Engineer: The target here is a cyclase, and the sequence may cover just one domain of it. The binder is a nanobody, and residues are numbered sequentially along each chain as shown.

Target sequence: MSLETNKELIRRFYTEIDAGNIDALDELVDENYLDHSPAPFPGLEASGREGLKQEFRLFWEATPGTHRIEDQVAEGDKVVTRLLCSGTHTGDLPGIPATGNRMEMTATVIHRIENGRIAEKWSDKDVLAMLQQLGVIPAATR

Starting nanobody: QVQLVESGGGLVQAGGSLRLSCAASGSTLRIYVIGWYRQAPGKQRELVAAITWSGSTYYADSVKGRFTLSRDNAKNTVYLQMNSLKPEDTAVYYCNVVVALEYWGQGTQVTVSS

Predicted starting complex, target first:
Amino acid sequence: MSLETNKELIRRFYTEIDAGNIDALDELVDENYLDHSPAPFPGLEASGREGLKQEFRLFWEATPGTHRIEDQVAEGDKVVTRLLCSGTHTGDLPGIPATGNRMEMTATVIHRIENGRIAEKWSDKDVLAMLQQLGVIPAATR
Amino acid sequence: QVQLVESGGGLVQAGGSLRLSCAASGSTLRIYVIGWYRQAPGKQRELVAAITWSGSTYYADSVKGRFTLSRDNAKNTVYLQMNSLKPEDTAVYYCNVVVALEYWGQGTQVTVSS
């Protein structure tokens, strides 16, 4: 597939999950999808496409928001996307009752595309900033 | 479920050092944010330091500059190096996954004599 087609697949992926269309992942994500950097919550250790759907269902309900694409680069079978993720913490996350706080987190995500579907993911996320915004870790004094 | 065991506590003179260990069994610590907490008698448990899987750290103001977190993902262990210990650091120290605070281990006692 072309590099531009691979980028379009990833853009569609974020559009669908921001819209809450989790069943669209059946077309976009390989059944045996592998995430090397899963969300840091216990109990979300599910595997494959179904595990990804479970994770996004949790976040859709607990922190509705958006994934704004700040930049994209593609080469070979990989797409790198730089994101600004934002949401409002209106539902419960495991161990974190709703706070009502607005949240922002940056991420850099590498997706590998195979047979027109997302097959693999690596990501770096600003998890410390997220937990500070949720009140789970105190904010830094400066 | 991640099961965490604390060790390395003991009795030490003020100004001394101790290194605490937080070892996991049952699953890998690699993806979790691990926090060290302490609880002195009659006080609430407080977060002292936390480390992300990528190595970013948080330290409470009361320990900043004296305590250092590190992690060894190959040994599935997080370490808290405590230097320049003060009597006020006397507490039971616990480690836990920062977002899953339902279960606590037995902790490890740190006693700093003046």

How does this starting design sit?

Analyst: Its modelled interface is mostly greasy. In CDR1, Ile31 rests on the target's Pro38, Tyr32 on Pro42 and Val33 on Leu131. In CDR2, Thr52 meets Leu128 and Tyr58 covers Ile137 and Pro138. In CDR3, Val98 touches Val136 and Ile137, Val99 touches Phe41 and Pro42, and Ala100 also reaches Pro42. Framework Leu47 adds contact with Ile137. Structures and binding labels alike are computed: "stronger" and "weaker" come from scoring predicted complexes, not from measurement.

Engineer: The first template is that starting design. What does Val99→Trp do in CDR3?

Analyst: It is expected to be a weaker binder, so the template stays. Val99 is a small side chain against the target's Phe41 and Pro42. With Trp99 the model finds no placement it can trust, perhaps because so large a ring system is hard to fit here.

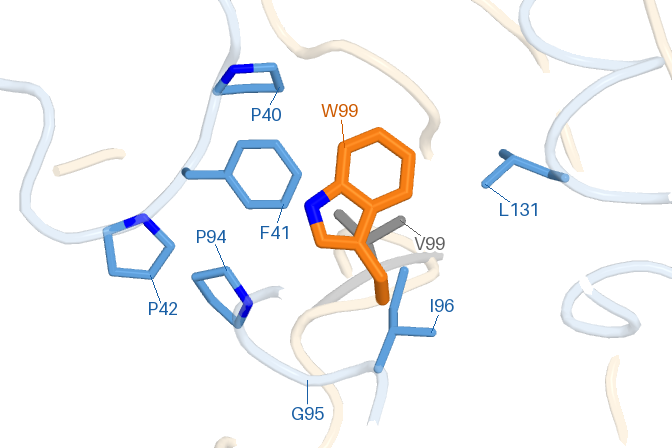
Val99→Trp with target residues including Phe41, Pro42 and Leu131; the old side chain is gray, the new one orange and the target blue. Only one of the repeated predictions is pictured each time, with dashes for its possible hydrogen bonds; the text follows the consensus of the predictions, so the two can differ.

Engineer: Next comes a triple replacement: Ile31→Leu and Tyr32→Arg in CDR1, with Trp53→Ile in CDR2.

Analyst: The modelled interaction gets weaker, and the template is unchanged. Ile31 and Tyr32 sit against the target's Pro38 and Pro42, while Trp53 only grazes Val127. None of the new side chains settles reliably. Arg32 puts a charge where an aromatic ring met a proline, which may hurt, but the three changes can't be separated.

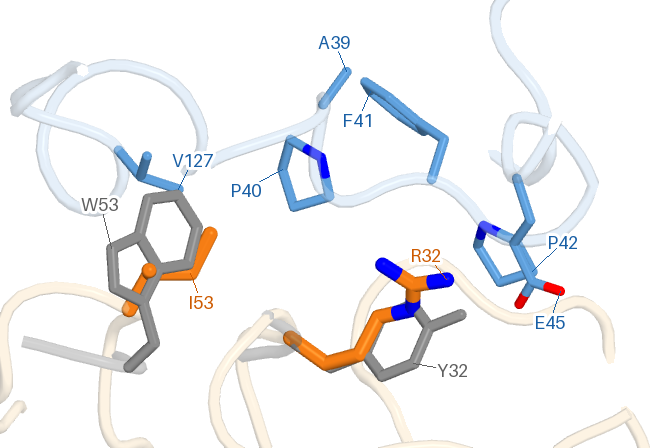
Tyr32→Arg and Trp53→Ile, laid onto the earlier design's pose, with target residues including Pro42, Glu45 and Val127.

Engineer: Thr52→Tyr, in CDR2?

Analyst: A much weaker binder is predicted, and Thr52 remains. That threonine is a compact contact for the target's Leu128. Tyr52 has no dependable position in the model; its extra bulk is a plausible reason.

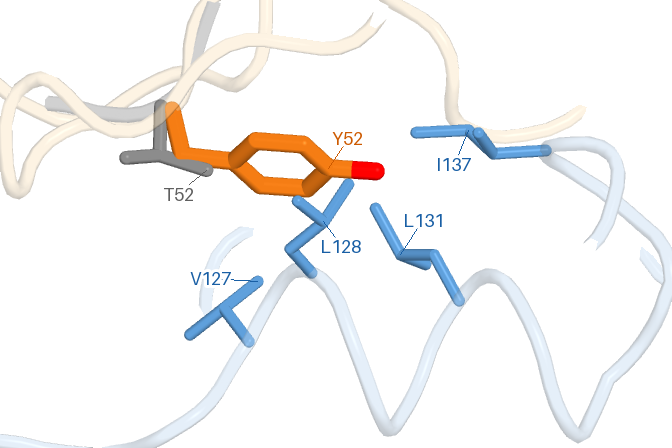
Thr52→Tyr, laid onto the earlier design's pose, with target residues Val127, Leu128, Leu131 and Ile137.

Engineer: And Tyr58→Gly, also in CDR2?

Analyst: Here the modelled interaction gets much weaker, so the template holds. Tyr58 lies over the target's Ile137 and Pro138. Glycine has no side chain to cover them, which probably explains the drop, although the new pose itself is uncertain.

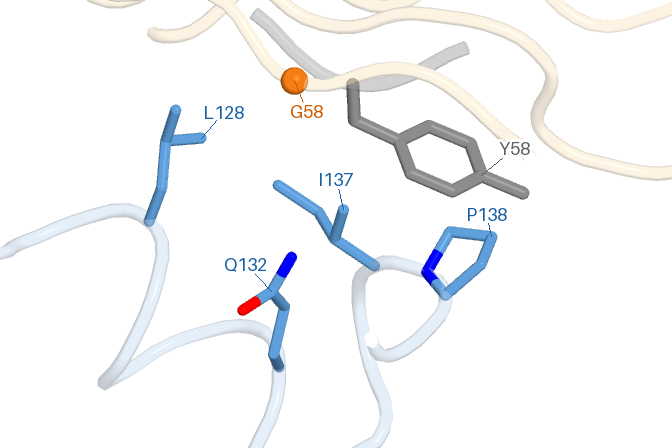
Tyr58→Gly with target residues Leu128, Gln132, Ile137 and Pro138.

Engineer: This round returns to CDR1 with a single replacement, Tyr32→Ile.

Analyst: It is expected to be a weaker binder and isn't adopted. Tyr32 contacts the target's Pro42, and Ile32 isn't placed with confidence. Isoleucine is still greasy but has no aromatic ring, so the ring may be what matters against this proline.

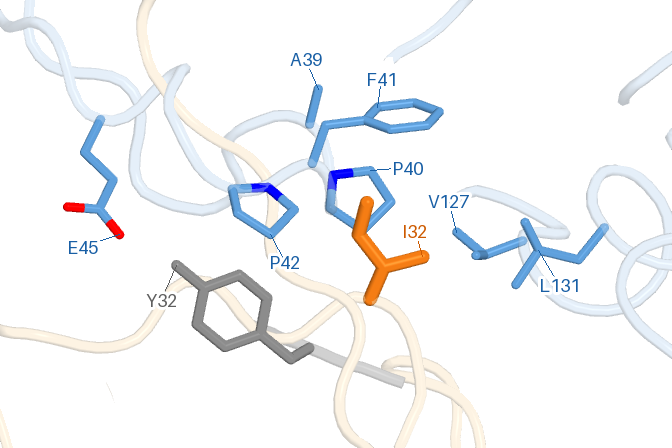
Tyr32→Ile, laid onto the earlier design's pose, with target residues including Pro40, Phe41 and Pro42.

Engineer: Three replacements together now: Tyr32→Leu, Tyr58→Pro and Val98→Asn.

Analyst: The prediction is a much weaker binder, and none of them is kept. They alter the contacts with Pro42, with Ile137 and Pro138, and with Val136 and Ile137 respectively, and no new side chain is positioned reliably. Asn98 would set a polar group against greasy target residues, a likely handicap, but this round can't say how much each change costs.

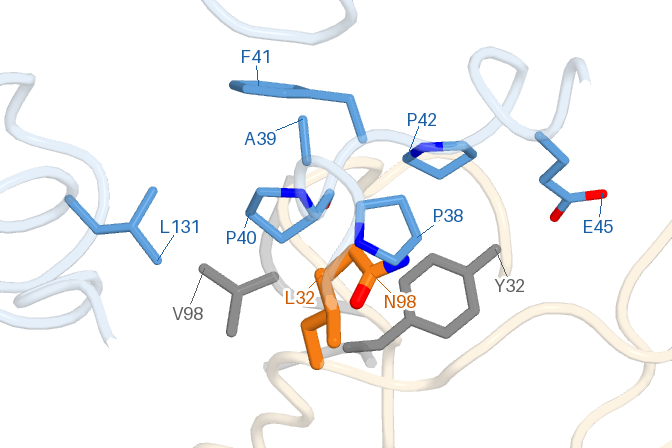
Tyr32→Leu and Val98→Asn, laid onto the earlier design's pose, with target residues including Pro38, Phe41, Pro42 and Leu131.

Engineer: Back at position 52, what about Thr52→Arg?

Analyst: The modelled interaction gets much weaker; threonine stays. Arg52 has no trustworthy pose beside Leu128. A long, charged side chain may be hard to accommodate next to that leucine, though the contacts don't settle the cause.

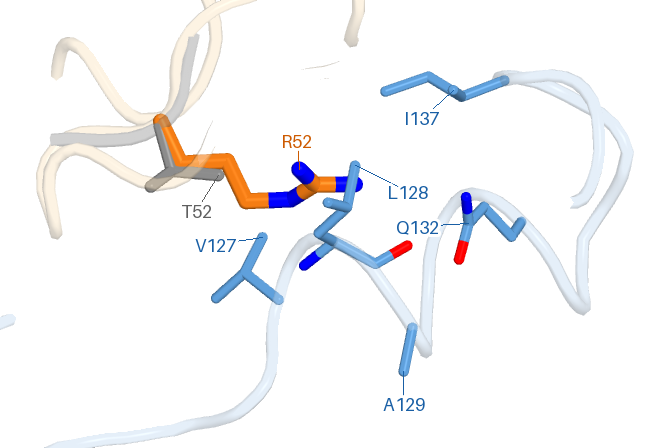
Thr52→Arg, laid onto the earlier design's pose, with target residues including Val127, Leu128 and Ile137.

Engineer: Val33→Tyr, at the end of CDR1?

Analyst: Much weaker binding is expected, and the template keeps Val33. The valine fits against the target's Leu131. Tyr33 is considerably larger and the model can't place it securely, so lack of room is a reasonable guess.

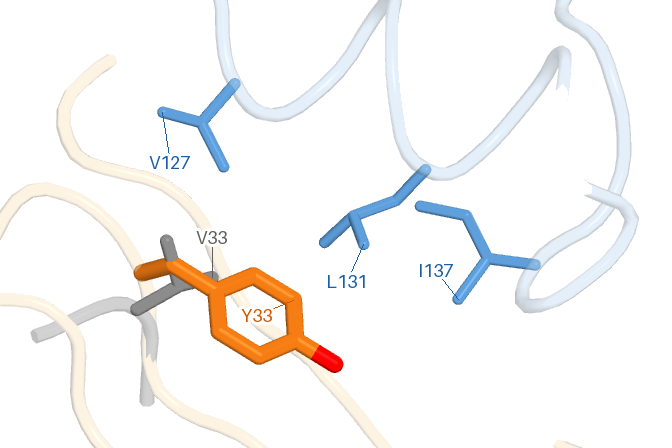
Val33→Tyr with target residues Val127, Leu131 and Ile137.

Engineer: The next set is Ser27→Ala, Tyr32→Thr and Ser56→Gly.

Analyst: This variant is predicted to bind much less strongly, and it is set aside. Ser27 has no lasting target contact and Ser56 only brushes Leu128, whereas Tyr32 sits on Pro42. Losing the aromatic ring at 32 is therefore the likeliest problem, but the round doesn't isolate it.

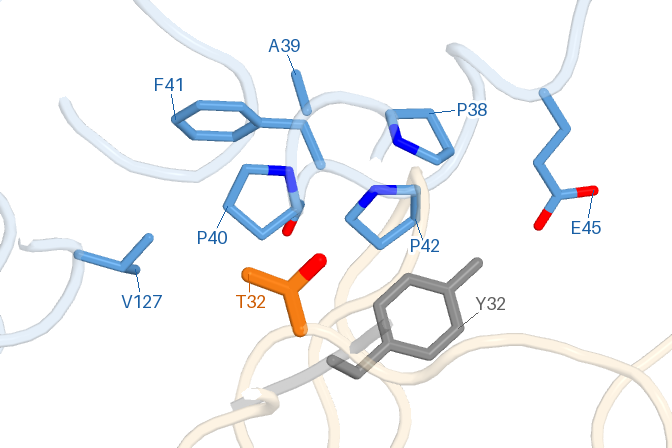
Tyr32→Thr, laid onto the earlier design's pose, with target residues including Pro38, Phe41 and Pro42.

Engineer: Tyr32→Phe, Ser56→Gly and Tyr58→Arg, as one variant?

Analyst: The modelled interaction gets much weaker, leaving the template alone. Phe32 keeps an aromatic ring, so this round says little against it. Arg58 trades an aromatic side chain for a charged one opposite Ile137 and Pro138, which may weigh more. None of the three has a confident new pose.

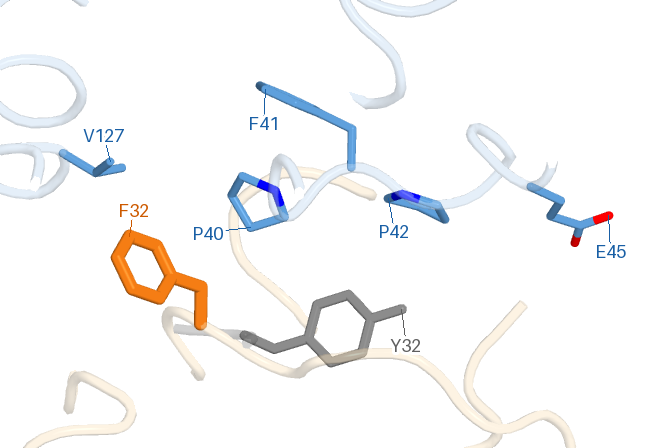
Tyr32→Phe with target residues Pro40, Phe41, Pro42, Glu45 and Val127.

Engineer: And Tyr32→Asn, Val33→Ile and Tyr58→Asp?

Analyst: A much weaker binder is expected, and all three are dropped. The original residues contact Pro42, Leu131, and Ile137 with Pro138. Asn32 and Asp58 bring polarity and charge to greasy surroundings, a probable cost. Ile33 is a milder change whose own effect stays hidden.

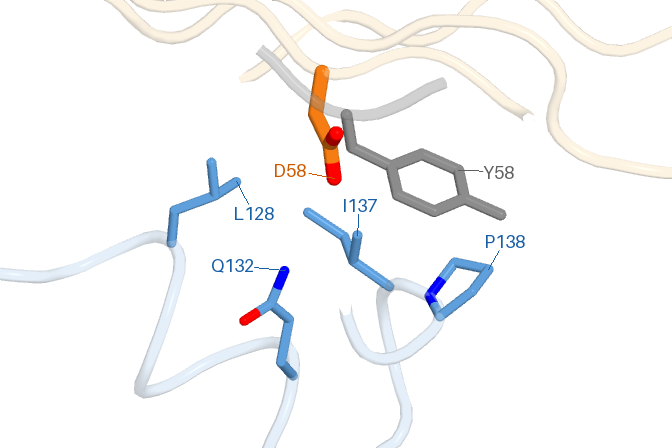
Tyr58→Asp with target residues Leu128, Gln132, Ile137 and Pro138.

Engineer: A small one: Thr57→Ser in CDR2.

Analyst: Predicted binding is about the same, and the template keeps its threonine. Both residues are small and carry a hydroxyl, and each makes only marginal contact with the target's Leu128. Little at the interface depends on this position in the model.

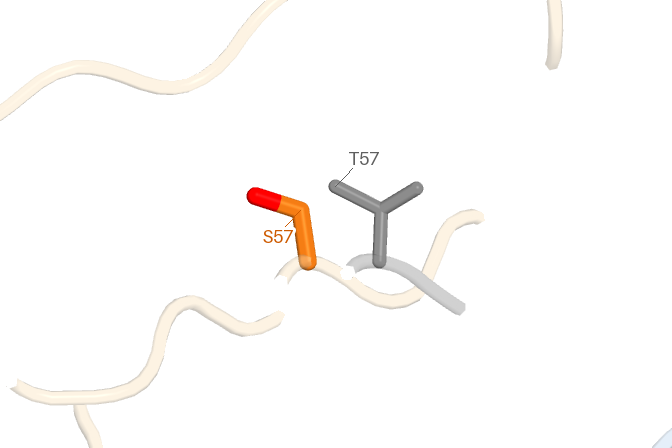
Thr57→Ser, with no target residue close enough to be drawn.

Engineer: Tyr32→Leu has appeared only in company. What happens when it stands alone?

Analyst: It is expected to be a much weaker binder by itself, so Tyr32 stays. As with isoleucine, leucine is greasy but not aromatic, and it finds no reliable pose by Pro42. Why it fares worse than isoleucine, the contacts don't show.

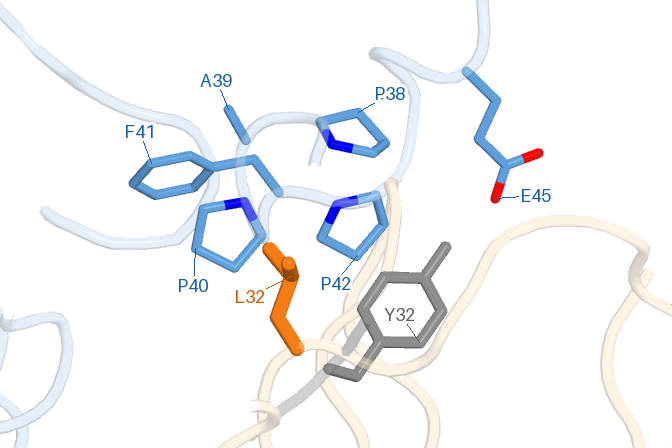
Tyr32→Leu, laid onto the earlier design's pose, with target residues including Pro38, Phe41 and Pro42.

Engineer: Position 52 again, this time Thr52→Glu.

Analyst: This is expected to be a stronger binder, and it becomes the new template. Glu52 keeps the contact with Leu128 and adds side-chain hydrogen bonds to the backbone of the target's Val127 and Leu128. Those bonds may outweigh an awkward neighbor, since Asp126 is also negative. Nearby, Val33 gains Val127 and Val99 gains Leu131, while Val98 loses Val136.

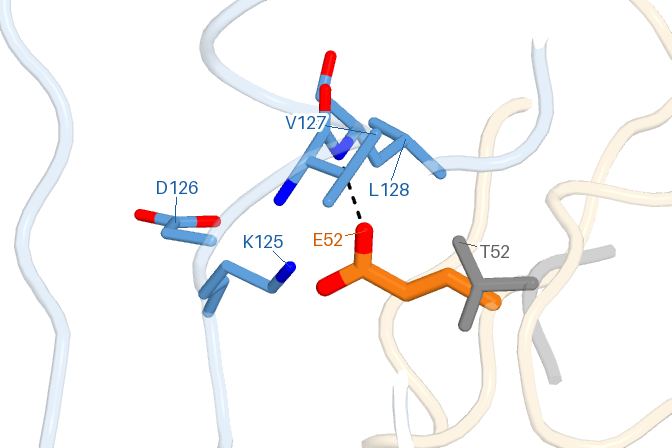
Thr52→Glu with target residues Lys125, Asp126, Val127 and Leu128.

Engineer: On the template with Glu52, consider Ile31→Lys, Tyr58→Trp and Val99→Leu together.

Analyst: The modelled interaction gets much stronger, and all three join Glu52 in the template. Lys31 still rests on Pro38 and now hydrogen-bonds to the backbone of Phe41 and Leu44. Trp58 keeps Ile137 and Pro138 and adds a hydrogen bond to Pro138's backbone. Leu99 holds on to Phe41 and Leu131 and picks up Pro40, Ile96 and Val136. Some contacts go, including Glu52's hydrogen bond to Leu128. Broader greasy contact from Leu99 probably helps, but the gain belongs to the set.

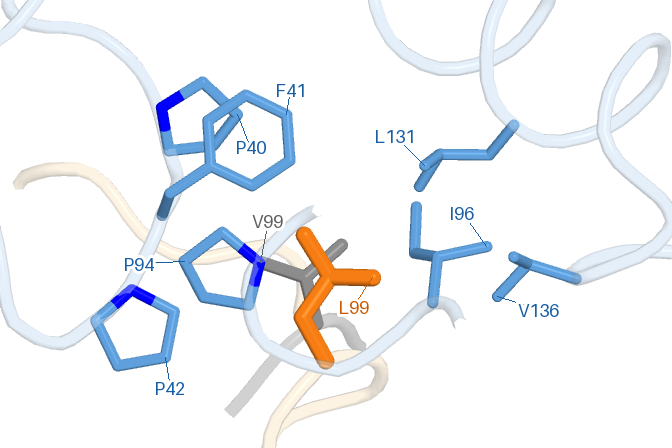
Val99→Leu with target residues including Pro40, Phe41, Ile96, Leu131 and Val136.

Engineer: With that template, does Glu52→Trp work?

Analyst: Much weaker binding is predicted, so Glu52 is retained. The replacement removes a negative charge from beside Asp126, yet that brings no predicted benefit. Trp52 has no secure placement near Leu128, and its size may be the obstacle, as it may be for tyrosine here.

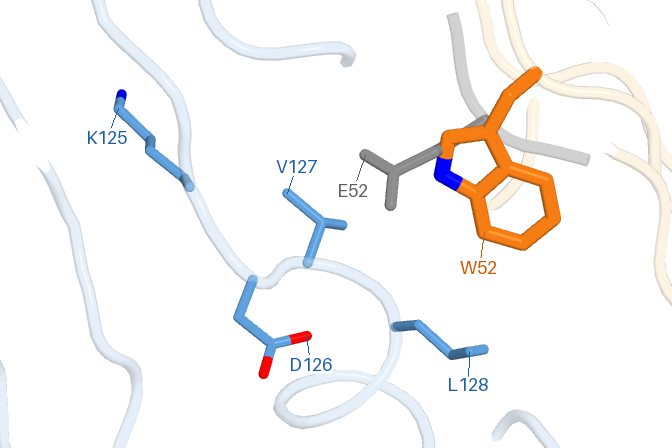
Glu52→Trp with target residues Lys125, Asp126, Val127 and Leu128.

Engineer: Lys31→Arg keeps the positive charge. How does it compare?

Analyst: It is expected to be a weaker binder, and lysine stays. Arg31 still touches Pro38 and hydrogen-bonds to Leu44's backbone, but its other backbone partner becomes Ala39 instead of Phe41. That shift may matter; the contacts otherwise look too similar to explain the drop fully.

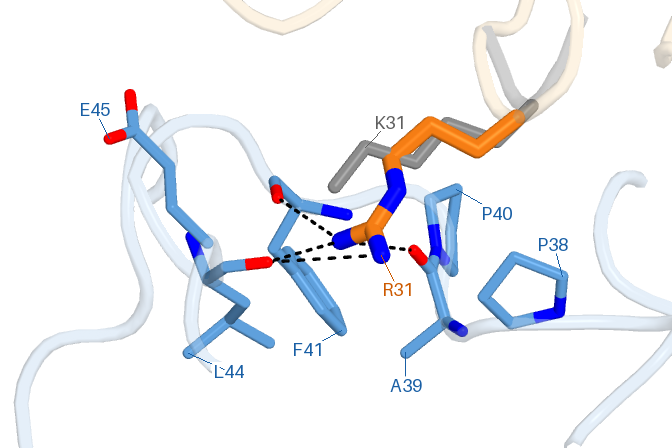
Lys31→Arg with target residues including Pro38, Ala39, Phe41 and Leu44.

Engineer: Last, Arg30→Ser, Glu52→Thr and Leu99→Thr in one variant.

Analyst: The modelled interaction gets much weaker, and the template stands. Ser30 loses Arg30's contact with Pro38. Thr52 touches Val127 and Leu128. Thr99 keeps Phe41 and hydrogen-bonds to Pro40's backbone, but gives up Ile96, Leu131 and Val136. Swapping leucine for a smaller, more polar residue is a likely cost, though the blame is shared among three changes.

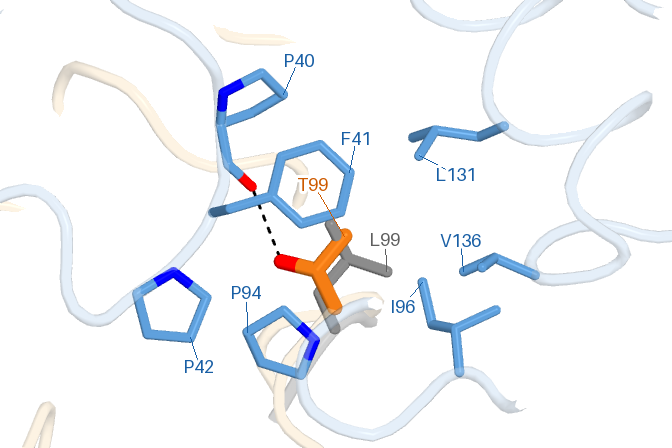
Leu99→Thr with target residues including Pro40, Phe41, Ile96, Leu131 and Val136.

Engineer: So which design comes out on top?

Analyst: The best is the template carrying Ile31→Lys, Thr52→Glu, Tyr58→Trp and Val99→Leu. It is predicted to bind much more strongly than the starting design, with moderate confidence in its interface.

Final nanobody: QVQLVESGGGLVQAGGSLRLSCAASGSTLRKYVIGWYRQAPGKQRELVAAIEWSGSTWYADSVKGRFTLSRDNAKNTVYLQMNSLKPEDTAVYYCNVVLALEYWGQGTQVTVSS

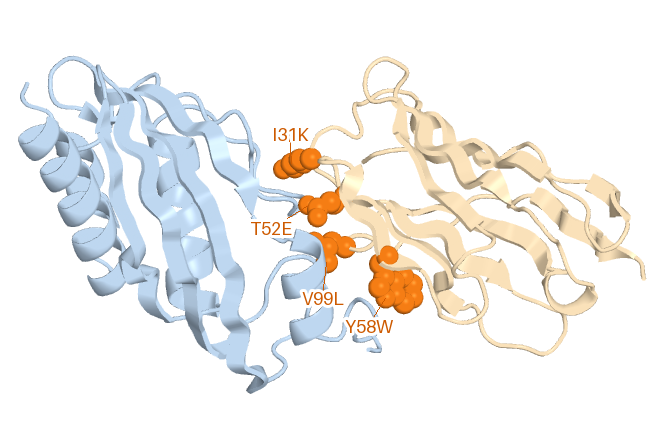
The whole final complex, with the target pale blue, the binder pale orange and the side chains that differ from the start as orange spheres.

Engineer: What does this target want from a binder?

Analyst: The predictions favor a mostly greasy surface with a few well-placed polar groups. At 99, facing Phe41, Ile96, Leu131 and Val136, they favor a mid-sized greasy side chain: leucine belongs to the best set, tryptophan alone is weaker, and threonine appears only in a weaker combination. At 58, over Ile137 and Pro138, a large aromatic looks best. Glycine alone is much weaker there, while proline, arginine and aspartate are tested only in company.

At 32, beside Pro42, tyrosine is the safe choice, since isoleucine and leucine each weaken the prediction alone; phenylalanine remains unresolved. At 33, near Leu128 and Leu131, valine is favored over the bulkier tyrosine, and isoleucine isn't tested alone.

Position 52 favors glutamate over threonine, and tyrosine, arginine and tryptophan are all much weaker. Its hydrogen bonds to the target's backbone are a tentative explanation, because they aren't among the final design's listed contacts and Asp126 remains an unfavorable neighbor. At 31, lysine is preferred to arginine, although its advantage over isoleucine is seen only within a set. Position 57 tolerates a small change.

The main things to avoid are oversized side chains at 33 and 52, and losing the aromatic residues at 32 and 58. Placing charge or polarity against the greasy patches also looks risky, though most of that evidence comes from combined replacements.